The target is an acyltransferase from Solirubrobacterales. The site is a face of strands and connecting loops, where exposed aromatic and aliphatic side chains lie among arginines and aspartates.

Target sequence: MDLRRRIVARRFRSSIERHVRPAAFGAYGSGTVVHPPLHAPRREDVQVGDSTYVLSGAQLLTGGSGGGSTGRITVGSGTYLGRDLTIVAHELVEIGDDVMGSDRLYLADTELIPGPDGPVPSTPRPVRIGAGVFLGTGAMVLPGVTVGARSLVAAGAVVDRDVPPNAVVAGNPARVVRRFDPGAGGWVQPARD

The starting design is an 88-residue helical minibinder: MKKFLRFIARFLKDLPEEDLAELIKKLWKTLPDKEQAEELIEKIKEMRKNGDEDILDKFKFHSEENFYDQHQALSEIFSEVFAKDARR

Folding the sequences together gives this model.
Amino acid sequence: MDLRRRIVARRFRSSIERHVRPAAFGAYGSGTVVHPPLHAPRREDVQVGDSTYVLSGAQLLTGGSGGGSTGRITVGSGTYLGRDLTIVAHELVEIGDDVMGSDRLYLADTELIPGPDGPVPSTPRPVRIGAGVFLGTGAMVLPGVTVGARSLVAAGAVVDRDVPPNAVVAGNPARVVRRFDPGAGGWVQPARD
Amino acid sequence: MKKFLRFIARFLKDLPEEDLAELIKKLWKTLPDKEQAEELIEKIKEMRKNGDEDILDKFKFHSEENFYDQHQALSEIFSEVFAKDARR
Repeated sequence: MDLRRRIVARRFRSSIERHVRPAAFGAYGSGTVVHPPLHAPRREDVQVGDSTYVLSGAQLLTGGSGGGSTGRITVGSGTYLGRDLTIVAHELVEIGDDVMGSDRLYLADTELIPGPDGPVPSTPRPVRIGAGVFLGTGAMVLPGVTVGARSLVAAGAVVDRDVPPNAVVAGNPARVVRRFDPGAGGWVQPARD
Repeated sequence: MKKFLRFIARFLKDLPEEDLAELIKKLWKTLPDKEQAEELIEKIKEMRKNGDEDILDKFKFHSEENFYDQHQALSEIFSEVFAKDARR
């Protein structure tokens, strides 16, 4: 009696941990794994490349501004995105290849602004994460930002402007704290703006 | 984990020695499996000496049950070390 209950409980837990089925996505590459639970009401607006991991708890939201078009979320190949990811794409959030994303990331191409009947979404401005970028735990990338290739966004950083390639940014608001330049002997402090 | 370590190797290869020492200290203090921490530290040192980024691909965690927590812990350590230079 008790053994059968334990077996059923183990199988139920395994069911909960099953991978999200690929057919609902706009594209879902070979060797890619998206872990449940996933909240993505418009999965057809989400494209994921090959050999990419999206861990549990992701919210992928492409609900449009009500004009009849919806946003798109694209994630490249060889990319890893940690637990509890949030992406809001009313136009475009693009994540490149070979990106390493930690837990609790927030990427949004829109924000709530005051309106006559309460908050409304702003006009979206695309977010782009270049290839080979590292996104630290709890990093936030705000509307209109491009993070250049091979850059590192430190944990907790709030990125409100473009990040050049081969740079480290940190803080809220995020500022470049290092640039990697092999010709100058590696890591250098950026010129002050 | 293999992709994570290969990814981070690009940053570790040219990390200044002072920051590498801090990284080693944090790895040792933070990772619960000290034998595993020592193995990772030795592979990082070997990679820097030989310039072979593929050395970190040979590192394997002893337990896969803690994979995501270990990945998260490493991500936090690396992020903290890389961002540290803003202090002075």

Binder helices 1 and 5 form most of the interface, lying against target Y80, M100, F134, L152 and W187, with salt bridges to target R83 and R178. All structures here are computed, and every effect on binding is an estimate that no experiment has tested. Substitutions always refer to the binder, and each trial is compared with the running best, initially the starting design.

Binder P16 sits in the loop after helix 1, resting against target W187. What does P16Y do in trial 1?

Prediction: It is expected to reduce affinity sharply, and no reliable binding pose emerges. Proline both restrains a loop and offers a compact surface to an aromatic ring, and the larger, more mobile tyrosine may do neither well here.

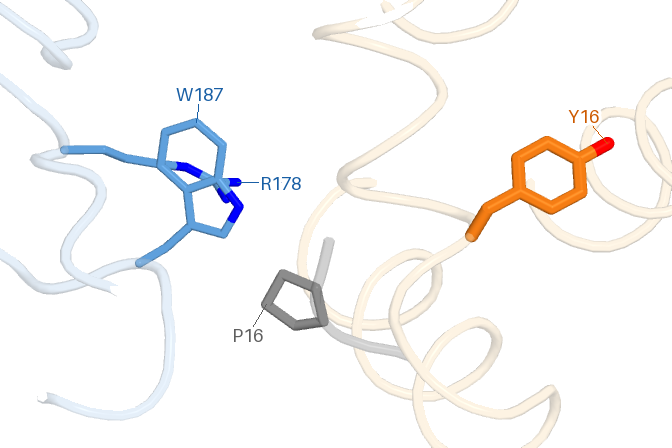
P16Y overlaid on the earlier pose near target R178 and W187, with the old side chain gray, the new one orange and target residues blue. Here and below, any dashes link polar atoms that lie close in one sampled model; the text counts only contacts that most of the models share.

In helix 1, binder R10 hydrogen-bonds to the backbone of target G132 and lies against R150, while S75 in helix 5 touches target F134. Can trial 2 make the modest-looking changes R10K and S75N?

Prediction: The pair is predicted to destabilize the complex severely, leaving its arrangement uncertain. Lysine keeps the charge but has fewer hydrogen-bond donors, and asparagine may crowd F134. Either could be responsible.

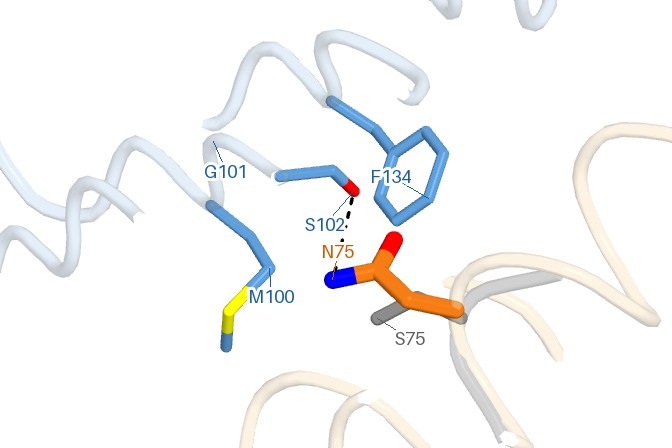
S75N beside target M100, S102 and F134.

Trial 3 combines F4L and F11H. Binder F4, near the N-terminus, contacts target M100, and F11 in helix 1 meets target L152 and W187. How do these replacements for phenylalanine fare?

Prediction: A large drop in affinity is expected, with no dependable pose. A polar histidine plausibly suits the hydrophobic L152 and W187 surface poorly, although its effect cannot be separated from that of F4L.

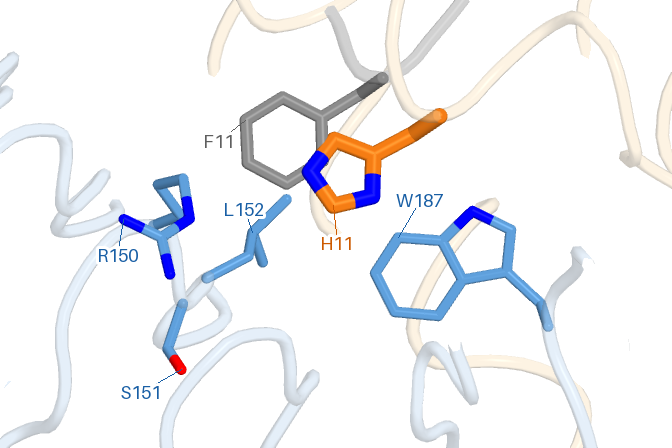
F11H near target R150, L152 and W187.

Binder D19 in helix 2 forms a salt bridge with target R178. F82 in helix 5 hydrogen-bonds to the same arginine through its backbone and leans on target L152. What follows from D19S and F82V in trial 4?

Prediction: Together they are predicted to destabilize the complex greatly, and the binder cannot be placed with confidence. Serine lacks the charge for the salt bridge, and the short, branched valine may fall short of L152.

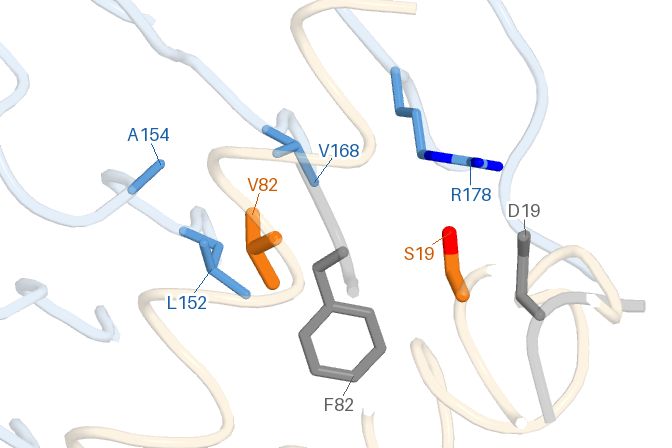
F82V and D19S with target L152, V168 and R178.

Trial 5 pairs F67I with F82R, both in helix 5. Binder F67 only grazes target Y80, whereas F82 covers target L152. Does the interface accept them?

Prediction: Affinity is expected to fall steeply, and the binding mode is unresolved. Arginine would bring a positive charge onto a nonpolar patch beside target R178, a likely cost, though F67I may contribute too.

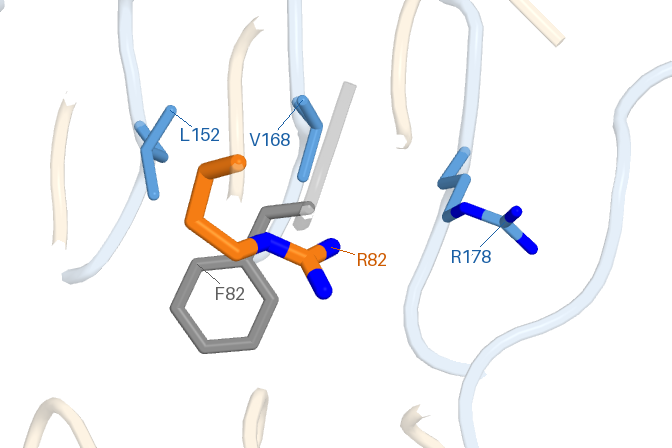
F82R near target L152, V168 and R178.

Binder S79 in helix 5 hydrogen-bonds to the backbone of target A155, while D85 in the tail has no lasting target contact. What happens when trial 6 introduces the hydrophobic residues S79L and D85V?

Prediction: The result is a strong predicted destabilization, without a trustworthy pose. Leucine cannot make the hydroxyl's hydrogen bond and may be too large so close to the target backbone. The share due to D85V is unknown.

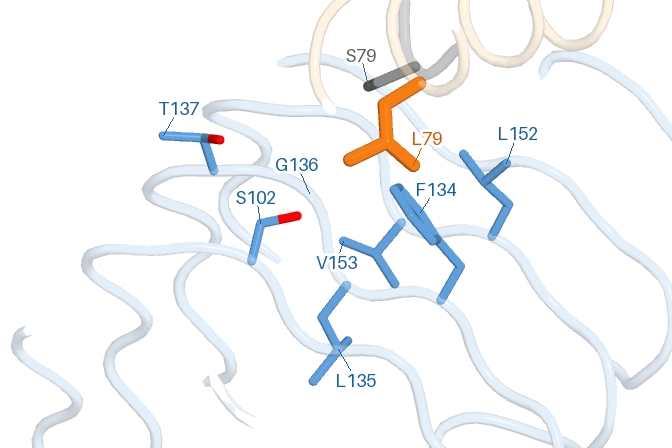
S79L overlaid on the earlier pose among target F134, G136, T137 and L152.

In helix 5, binder D69 forms a salt bridge with target R83. How does D69P, alone in trial 7, affect binding?

Prediction: It is expected to reduce affinity, and the pose becomes uncertain. Proline removes the negative charge and can also distort a helix, so the loss may reflect either change.

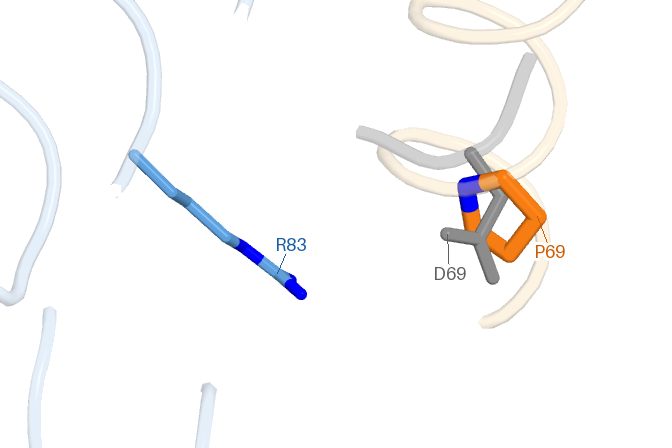
D69P beside target R83.

Trial 8 makes F82M and A86P. Binder F82 engages target L152 and R178, and A86 in the tail makes no consistent contact. What do a flexible side chain and a rigid one bring?

Prediction: The pair is predicted to stabilize the complex and becomes the running best. M82 keeps both earlier interactions and also reaches target W187, while P86 settles against target Q189. Binder F78 gains contact with target F134 and L152, though binder R10 stops packing against target R150. Methionine may follow this hydrophobic surface better than a rigid ring, and proline may steady the tail, but neither is tested alone.

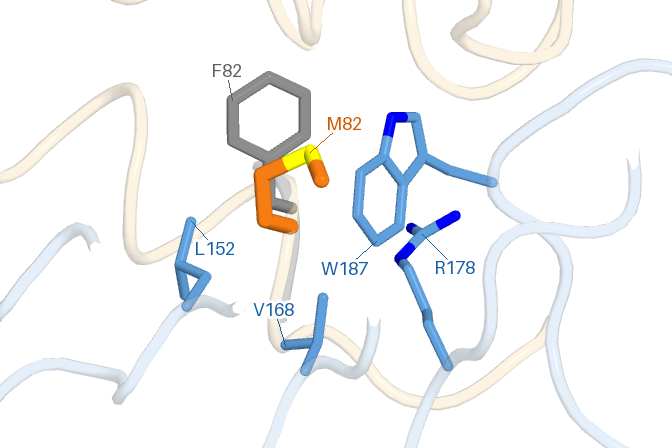
F82M with target L152, V168, R178 and W187.

With M82 and P86 in place, binder F4 still lies against target M100. What is the effect of F4P in trial 9?

Prediction: It is expected to enhance affinity, and P4 is carried forward. The proline itself has no persistent target contact, but its neighbors rearrange. Binder M1 meets target Y53, and binder R6 gains a salt bridge to target D98 and a hydrogen bond to the G78 backbone, while binder F7 leaves target G132 and V133. Proline may help by reshaping the entry into helix 1.

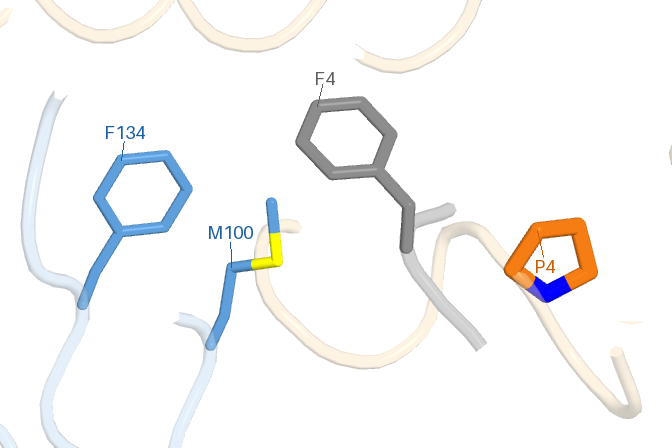
F4P near target M100 and F134.

Binder F59 lies in a loop and makes no regular contact with the target. Does F59I matter in trial 10?

Prediction: It does, as the substitution is predicted to destabilize the complex. I59 also stays off the target, yet the pose shifts. Binder P4 and F7 find new contacts, while M1 loses target Y80 and R6 loses target G78 and D98. No direct contact explains this, though F59 may support the binder's own fold.

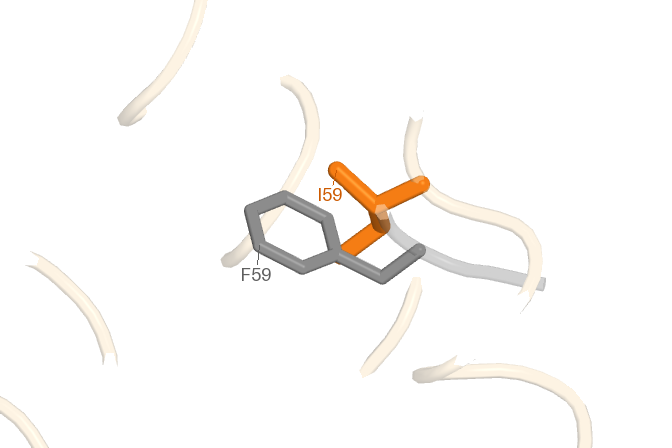
F59I, with the old binder overlaid on the new pose and no target residue close enough to draw.

Trial 11 tests K2Y with R10S. Binder K2 has no stable partner on the target, whereas R10 now hydrogen-bonds to the backbones of target G132 and R150. How does this exchange turn out?

Prediction: Lower affinity is expected. Y2 reaches target Y53, but binder M1 loses both Y53 and Y80, and S10 merely brushes target W187. The new aromatic contact seems to displace an existing one, and serine is probably too short to replace the arginine's hydrogen bonds.

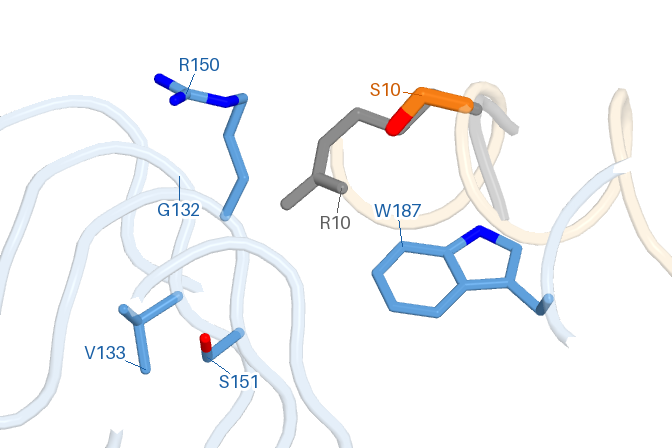
R10S near target G132, R150 and W187.

Binder R6 in helix 1 bonds with target D98 and the G78 backbone, and binder F78 in helix 5 covers target F134 and L152. What do R6D and F78V do in trial 12?

Prediction: They are predicted to destabilize the complex substantially. Neither new residue holds a target contact, and binder H71 comes away from target Y80 and M100, although binder K2 picks up the salt bridge to D98. Aspartate likely repels D98, and valine probably leaves the hydrophobic patch less covered.

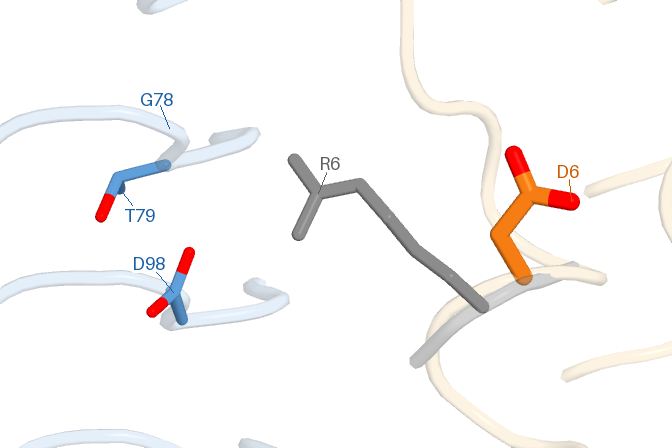
R6D beside target G78, T79 and D98.

In helix 1, binder F7 contacts target Y80, D98, V99 and M100, and I8 touches target F134. What happens when trial 13 makes both more polar with F7T and I8H?

Prediction: The pair is expected to enhance affinity and forms the new running best. T7 hydrogen-bonds to the backbone of target D98, and both T7 and H8 fit against target M100 and F134. Binder R6 and R10 give up their hydrogen bonds to target G78 and R150. A smaller residue that adds a hydrogen bond, next to a flat ring, may match this surface better, but the credit belongs to the pair.

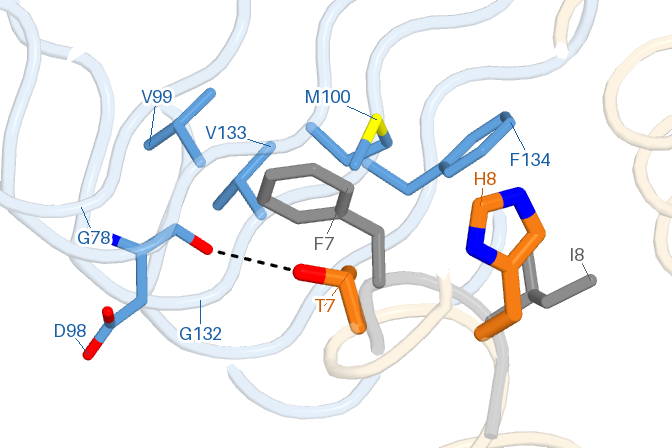
F7T and I8H with target D98, M100 and F134.

Trial 14 applies D69A and H71K in helix 5, where binder D69 pairs with target R83 and H71 rests on target Y80 and M100. How does the complex respond?

Prediction: Marked destabilization is predicted, and no convincing pose remains. Alanine suits a helix but cannot form the salt bridge, and lysine puts a charge against a largely nonpolar surface. As with D69P, losing the aspartate may be part of the cost.

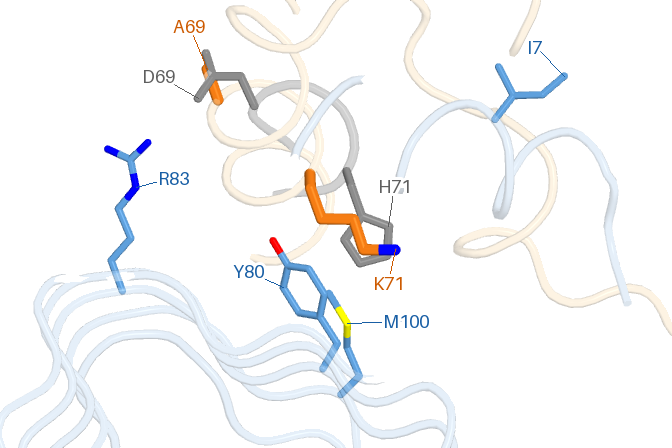
H71K and D69A near target Y80, R83 and M100.

Binder P16 still sits against target W187, and A83 in helix 5 lightly touches target A154, V168, A170 and V177. What comes of P16L and A83P in trial 15?

Prediction: Affinity is expected to be much lower, with the binder's placement in doubt. This echoes P16Y and suggests that the loop depends on its proline, although P83 could also disturb the end of helix 5.

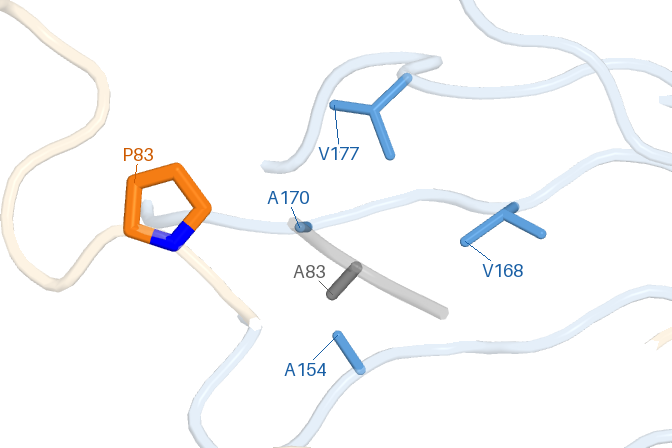
A83P overlaid on the earlier pose beside target A154, V168, A170 and V177.

Trial 16 combines H71I and E76D in helix 5. Binder H71 contacts target Y80 and M100, and E76 hydrogen-bonds to target T137. What changes?

Prediction: Affinity is expected to stay about the same, so the running best stands. I71 keeps Y80 but not M100, D76 still bonds to T137, and binder Y68 gains a hydrogen bond to target H35. A nonpolar side chain at 71 and a shorter acid at 76 apparently preserve enough of the original interactions.

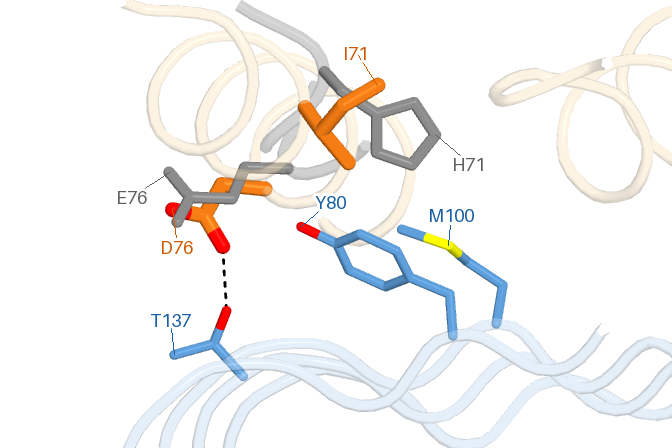
H71I and E76D with target Y80, M100 and T137.

The overall best is the design from trial 13, carrying F4P, F7T, I8H, F82M and A86P. It has a confidently modeled interface and is predicted to bind far more strongly than the starting design.

Final sequence: MKKPLRTHARFLKDLPEEDLAELIKKLWKTLPDKEQAEELIEKIKEMRKNGDEDILDKFKFHSEENFYDQHQALSEIFSEVMAKDPRR

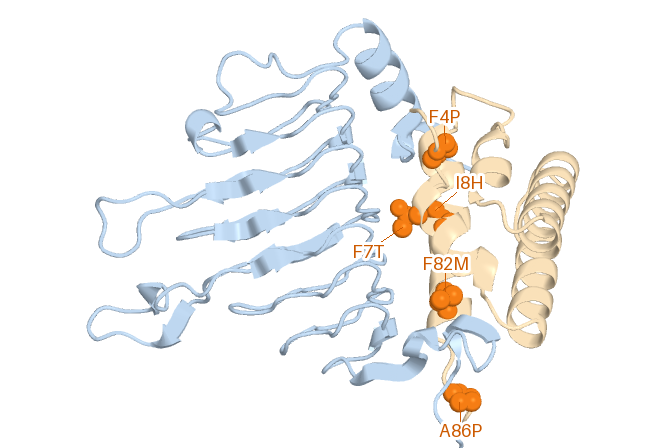
The whole final complex, with the target pale blue, the binder pale orange and the side chains that differ from the start as orange spheres.

What does this target want from a binder? The predictions favor hydrophobic cover over target F134, L152 and W187, supplied by binder F11, F78 and a flexible M82, with P16 against W187. Near target M100, they favor the small, hydrogen-bonding T7 together with H8, preceded by P4. Binder position 71 appears to accept histidine or isoleucine against target Y80, and position 76 either acid facing target T137.

Around this surface, the favored designs keep binder D19 and D69 opposite target R178 and R83, arginines at 6 and 10, and small serines at 75 and 79. The predictions argue against replacing P16 or F59, or putting proline at 69. Positive charges at 71 or 82, valine at 78 or 82, and larger side chains at 75 or 79 also look unfavorable, though that evidence comes only from paired substitutions.